Tuning a minibinder against an AMMECR1 domain-containing protein

The target was an AMMECR1 domain-containing protein from candidate-phyla bacteria, possibly just one domain of it. Its binding site spanned several strands, flanking helices and loops. All structures and binding effects described here were computed, not measured.

Target sequence: MRKENKIYLLKLARESISDYFENKNTAFLDKQDNELTEKNGCFVTLKLNGDLRGCIGYIEGVEPITSAVITMAREAAFSDPRFYPLSQNELNEIEIEISILTPLIKVKKIEEIIVPGDGLLVRNGYQSGLLLPQVAVEWKYNREQFLSQTCIKAGLDRKCFLSAETKIFRFQAEIFSEIELIN

Starting binder, 63 residues: NKREEVQKKLHELFQKHRDKMKELEEKNPDDDEAFKKLREEFREEFEEIKKEYPDYFNVFFIQ

In silico complex, binder last:
């Protein structure tokens, strides 16, 4: 994705949160750009003083990236059940990070998983869990450790990837933040 | 289709939760137990949707 579009999406996410306090709907510009109109998985992460403040996203594209960023920014700020709703005092202190996901690819053999590089989703019945690619980098997981942690995230046995009933998917993410791109 | 149905149910749940949180913040901003109860109710409803549509569930809280 071009840097101009990354900056636009970061500003759009911040505008979406700011507009909520003013009871306004956020409009996106009519840009004729495929990068912005594609339907990708998308996560918006809010950090406060380096700590997680909210993070919500879609794993698969159900709407254009611009629309998804507007929605996910508000959900991360005001609807993440792990936190109180973002206060207006916090608005100027948060950092926004956006992750744009590639389409999910079903894993047939665990050797197909590239660590570092891939994110993982596991599903077994109604139980599911997801880890973004940066988690494996941050914690220095090898492939088997990354699989095990994804299983645990789903509430499954740490070796859930040995079960034939467990579906495993891999993806990649393009990650960018206000600290990185907006000075 | 079922993916659209899940998306609609999740949108409605998030909207309901936001509205309740906003109302609580306006009326009783220091009531930590009420906020905790709303978060628990949201989590329970969220898990029920996940159980009903396990192959079509698309929204995650992560990190």

The binder laid two helices against the target and paired a short terminal strand with the target's backbone around Cys55 to Ile59. Each variant was made from, and compared with, the best design so far.

The first variant changed Glu25 to Lys and Ile62 to Gly, and predicted binding increased greatly. In the binder's tail, Ile62 had rested against target Phe43, Cys55, Leu130 and Leu132. Glycine gave up that packing but kept the backbone hydrogen bond to Cys55 and added one to Leu132. Position 25, in the binder's first helix, only grazed the target before and after. This comparison could not divide the credit, and both mutations were kept.

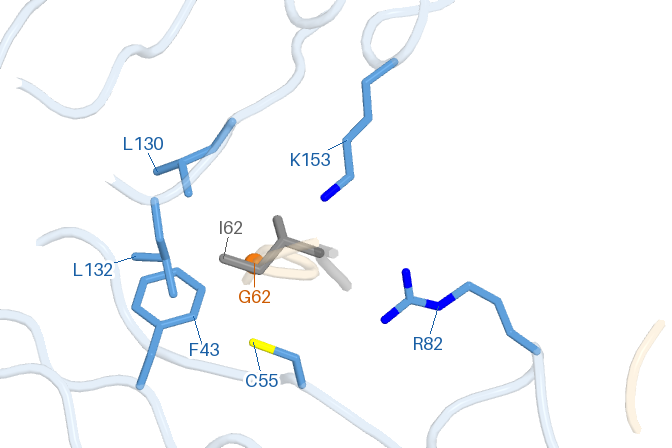
Ile62 to Gly, with the old side chain gray, the new residue orange, and target residues including Phe43, Cys55 and Leu132 blue. The close-ups each come from a single predicted structure, whose polar contacts are dashed; a bond that most other predictions lack is treated as absent in the text.

Phe14 to Leu with Phe61 to Pro had a strongly unfavorable predicted effect. Phe14, in the first helix, had touched target Ile56, Glu75 and Ser79, while Phe61, in the strand, had touched target Ile56, Asp80 and Pro81. No reliable bound structure emerged. Proline's constrained backbone may have disrupted the strand.

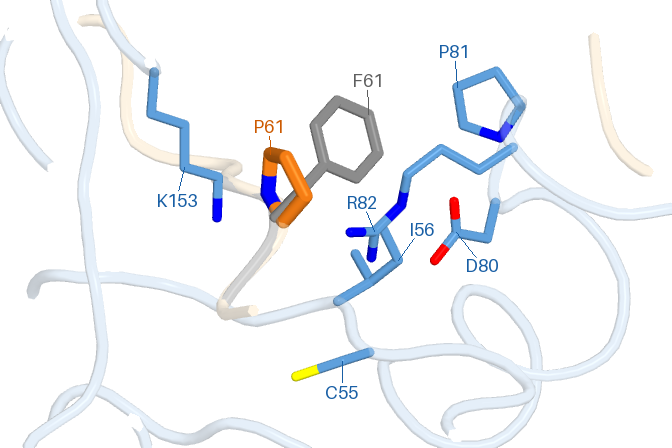
Phe61 to Pro, with target Ile56, Asp80, Pro81 and Lys153.

With Gly62 to Trp, the binder was predicted to associate far less readily. It could not be placed with confidence, perhaps because the bulky indole left no room for the tail's backbone bonds to target Cys55 and Leu132.

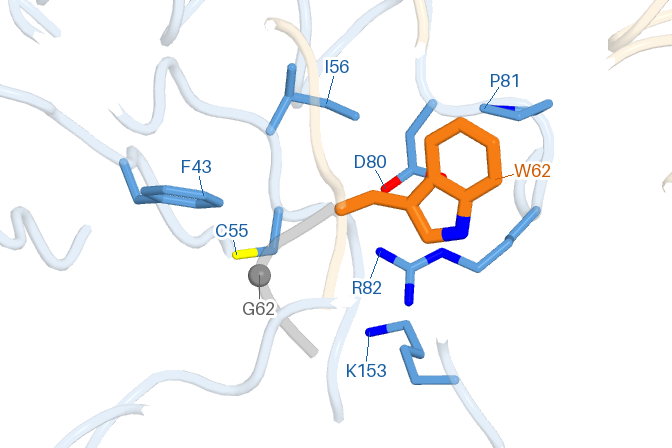
Gly62 to Trp, with target Phe43, Cys55 and Arg82.

With Val59 to Ile, predicted binding went up, and the mutation was kept. Both side chains lay against target Tyr58, and isoleucine may have covered the ring better while retaining the branching that suits a strand. Binder Leu24 and Lys25 also gained contact with target Tyr84, so the cause may not have been local.

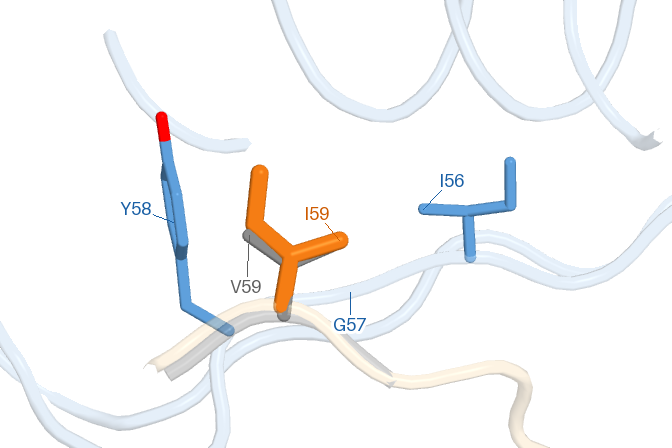
Val59 to Ile, with target Ile56, Gly57 and Tyr58.

Phe14 to Leu alone was beneficial to computed affinity and was carried forward. Leucine touched target Glu75 and Ser79, as phenylalanine had. Its smaller size may have let the first helix settle, since binder Arg3 gained a salt bridge to target Glu60, and binder Gln7 and His11 gained hydrogen bonds to target Tyr58. That made proline the likelier culprit in the earlier pair.

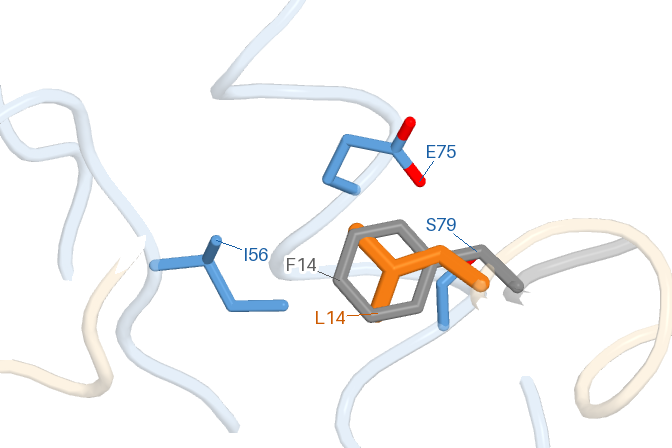
Phe14 to Leu, with target Ile56, Glu75 and Ser79.

Under Leu24 to His and Phe61 to Met, modelled affinity moved downward. Histidine, in the first helix, added a hydrogen bond to target Tyr84, and methionine retained target Ile56 and Pro81 while reaching Arg82. However, binder Lys25 and Pro29 lost hydrogen bonds to target Pro85 and Tyr84, respectively. Those losses may have outweighed the gains, though neither mutation could be singled out.

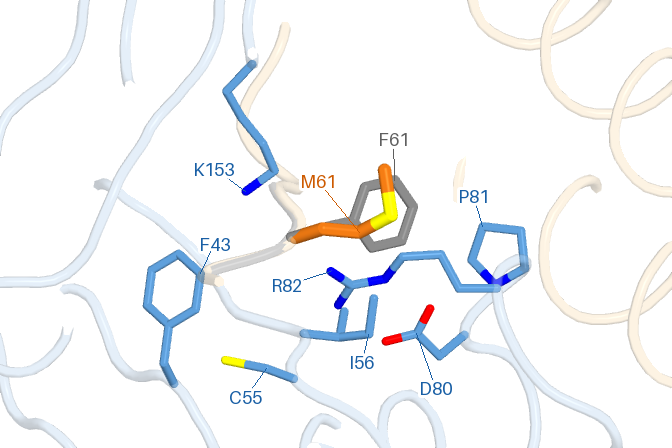
Phe61 to Met, with target Ile56, Pro81 and Arg82.

His11 to Phe brought essentially no change in predicted binding and was not kept. This first-helix histidine had hydrogen-bonded to target Tyr58 and Glu75. Phenylalanine still touched both and reached target Thr71 and Met72, apparently trading polar bonds for packing about evenly.

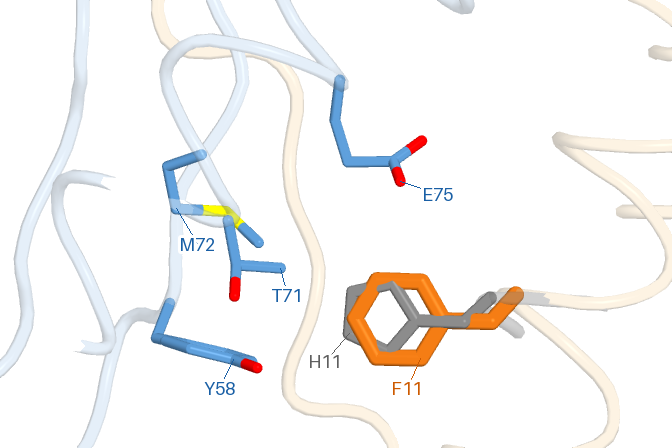
His11 to Phe, with target Tyr58, Thr71, Met72 and Glu75.

For Phe60 to Val, the computed effect on binding was unfavorable. From the binder's strand, the ring had filled a largely hydrophobic pocket of target Phe43, Ile59, Leu121, Ser128 and Leu130. Valine kept the backbone pairing with target Gly57 but reached only Phe43 and Ile59, probably leaving the pocket underfilled. Binder Gly62 also lost its bond to target Leu132.

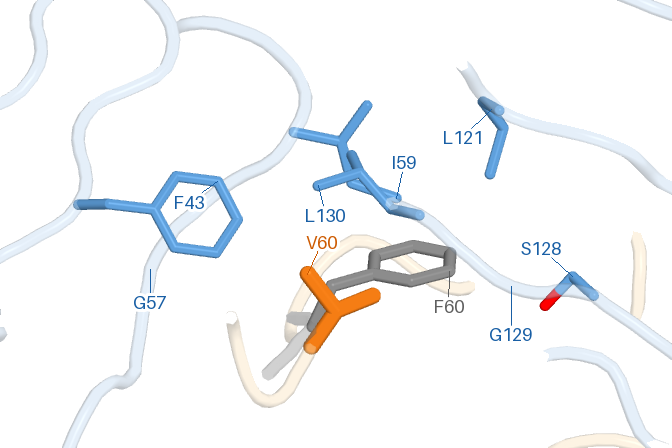
Phe60 to Val, with target Phe43, Ile59, Leu121 and Leu130.

With Gly62 changed back to Ile, the binder was expected to associate much less readily, and its placement became uncertain. Because Lys25 remained, this isolated glycine's importance. Having no side chain plausibly let the tail lie close enough to bond with both target Cys55 and Leu132.

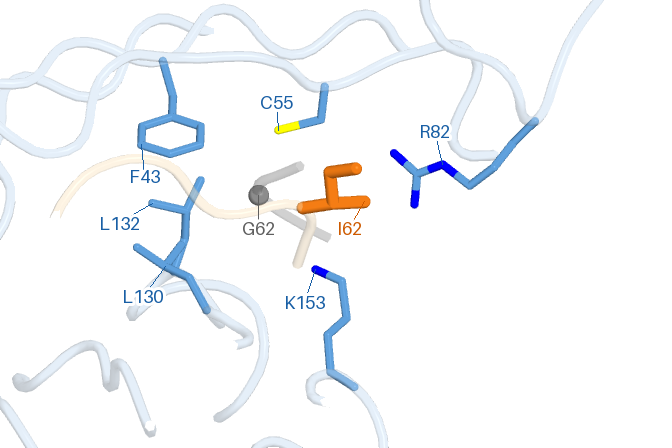
Gly62 to Ile, laid onto the earlier design's pose, with target Phe43, Cys55, Leu130 and Leu132.

When His11 to Phe and Phe60 to Val were combined, predicted binding went down sharply, with no trustworthy complex to inspect. The pair fared worse than either mutation alone, suggesting that the helix's hydrogen bonds mattered more once the strand's packing was reduced.

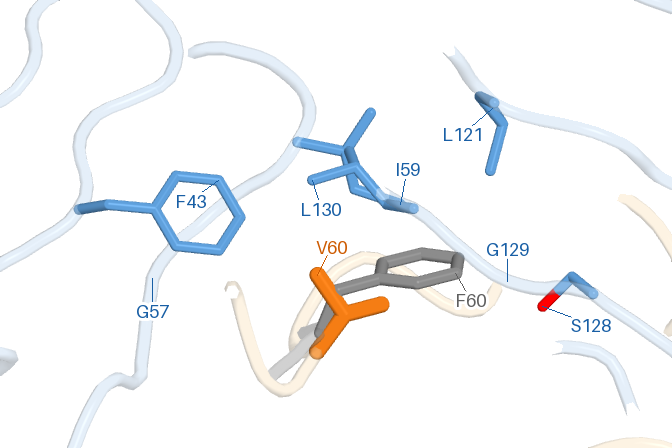
Phe60 to Val in the double variant, with target Phe43, Ile59, Leu121 and Leu130.

Phe60 to Ile was highly detrimental to predicted affinity. Isoleucine contacted target Phe43, Ile59, Gly129 and Leu130 but, like valine, missed Leu121 and Ser128. Binder Leu24 and Lys25 also lost their packing against target Tyr84. The pocket contacts did not explain why it fared worse than valine.

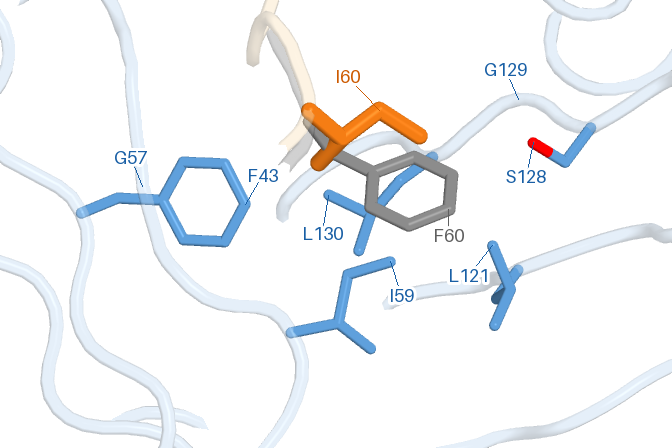
Phe60 to Ile, with target Phe43, Ile59, Gly129 and Leu130.

Under Phe35 to Tyr and Phe42 to Trp, both in the second helix, computed affinity moved far downward. Tyrosine kept target Tyr84 but lost Phe83, while tryptophan stayed on target Pro81. Binder Leu24, Lys25 and Pro29 lost contacts with the same target loop, which may have accommodated the larger pair poorly.

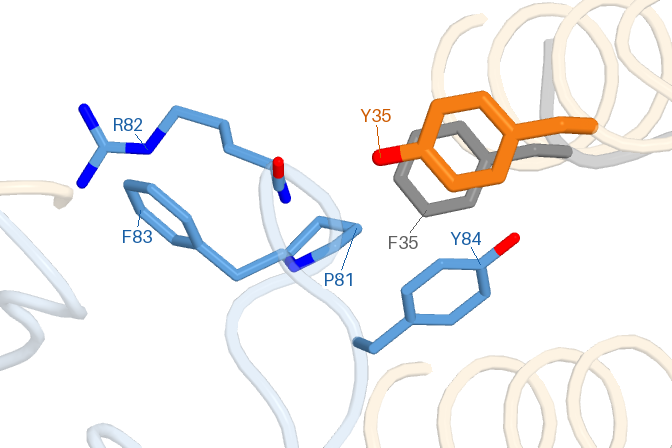
Phe35 to Tyr, with target Pro81, Arg82, Phe83 and Tyr84.

Phe35 to Asn with Asp55 to Met gave a large decrease in predicted binding. Asparagine replaced aromatic packing against target Phe83 and Tyr84 with a hydrogen bond to Tyr84. Binder loop position 55 made no lasting target contact either way. Lost packing was a plausible cause, but an effect of methionine on the binder's fold could not be excluded.

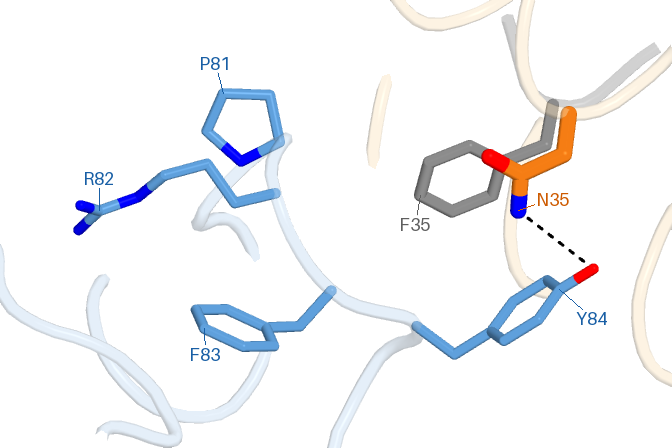
Phe35 to Asn, with target Pro81, Arg82, Phe83 and Tyr84.

Met21 to Asp with Gly62 to Ser was very unfavorable for modelled binding and yielded no dependable structure. Met21, in the first helix, had lain against target Tyr84 and Pro85. A charge beside those rings, a side chain crowding the tail, or both could have been responsible.

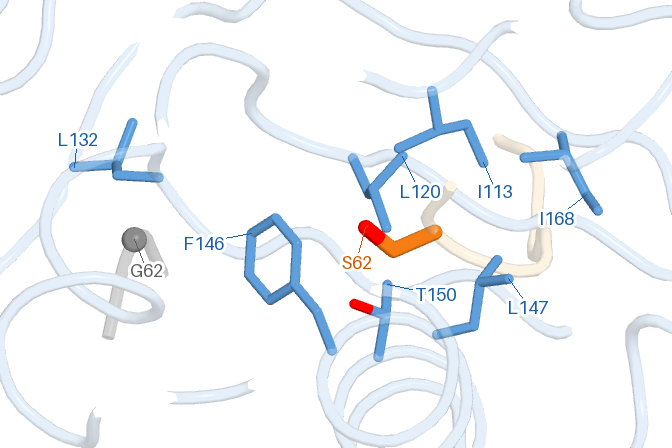
Gly62 to Ser, laid onto the earlier design's pose, with target Leu120, Leu132, Phe146 and Thr150.

With Arg18 to Ser and Asn58 to Gln, the binder was predicted to associate far less readily. In the first helix, serine lost arginine's packing against target Tyr20 and Phe78, though it bonded to Phe78's backbone. Just before the strand, glutamine kept the main-chain pairing with target Ile59 and bonded to Glu60, but lost asparagine's other bonds to their backbone and its contact with target Tyr58. Either change in reach may have hurt.

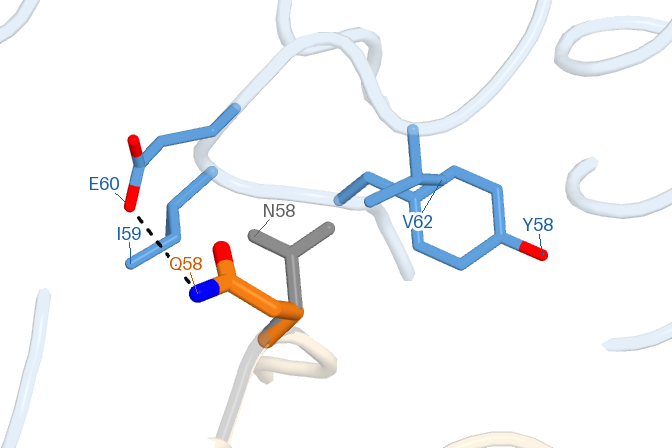
Asn58 to Gln, with target Tyr58, Ile59, Glu60 and Val62.

With Phe60 to His, predicted binding went down steeply. Histidine retained target Phe43, Ile59 and Leu130 but lost Leu121 and Ser128. Its smaller, polar ring probably suited the hydrophobic pocket poorly.

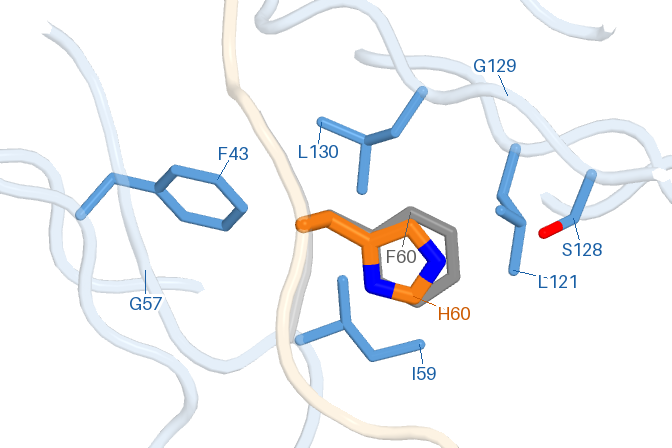
Phe60 to His, with target Phe43, Ile59, Leu121, Ser128 and Leu130.

The best design overall carried Phe14 to Leu, Glu25 to Lys, Val59 to Ile and Ile62 to Gly. Its complex was confidently modelled, and it was predicted to bind far better than the start.

Final sequence: NKREEVQKKLHELLQKHRDKMKELKEKNPDDDEAFKKLREEFREEFEEIKKEYPDYFNIFFGQ

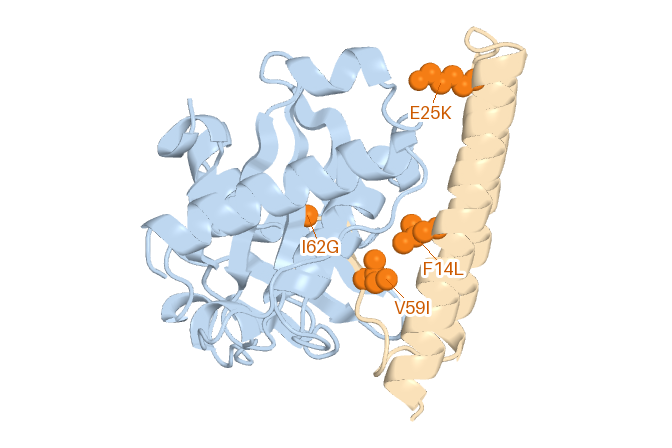
The final complex, with the target pale blue, the binder pale orange, and side chains that differ from the start as orange spheres.

For this target, the predictions favored a binder strand paired closely with the target's backbone, with isoleucine at 59 against target Tyr58, phenylalanine at 60 filling the hydrophobic pocket, and glycine at 62 bonding to target Cys55 and Leu132. On the binder's first helix, they preferred leucine to phenylalanine at 14 and accepted histidine or phenylalanine at 11 while Phe60 was intact. More tentatively, since these changed only in pairs, they favored keeping binder Arg18 and Asn58, along with hydrophobic Met21, Leu24, Phe35, Phe42 and Phe61 around the target's Pro81 to Pro85 loop. They argued against a side chain at binder position 62, a smaller or polar residue at 60 and, less certainly, proline in the strand or polar replacements facing that loop.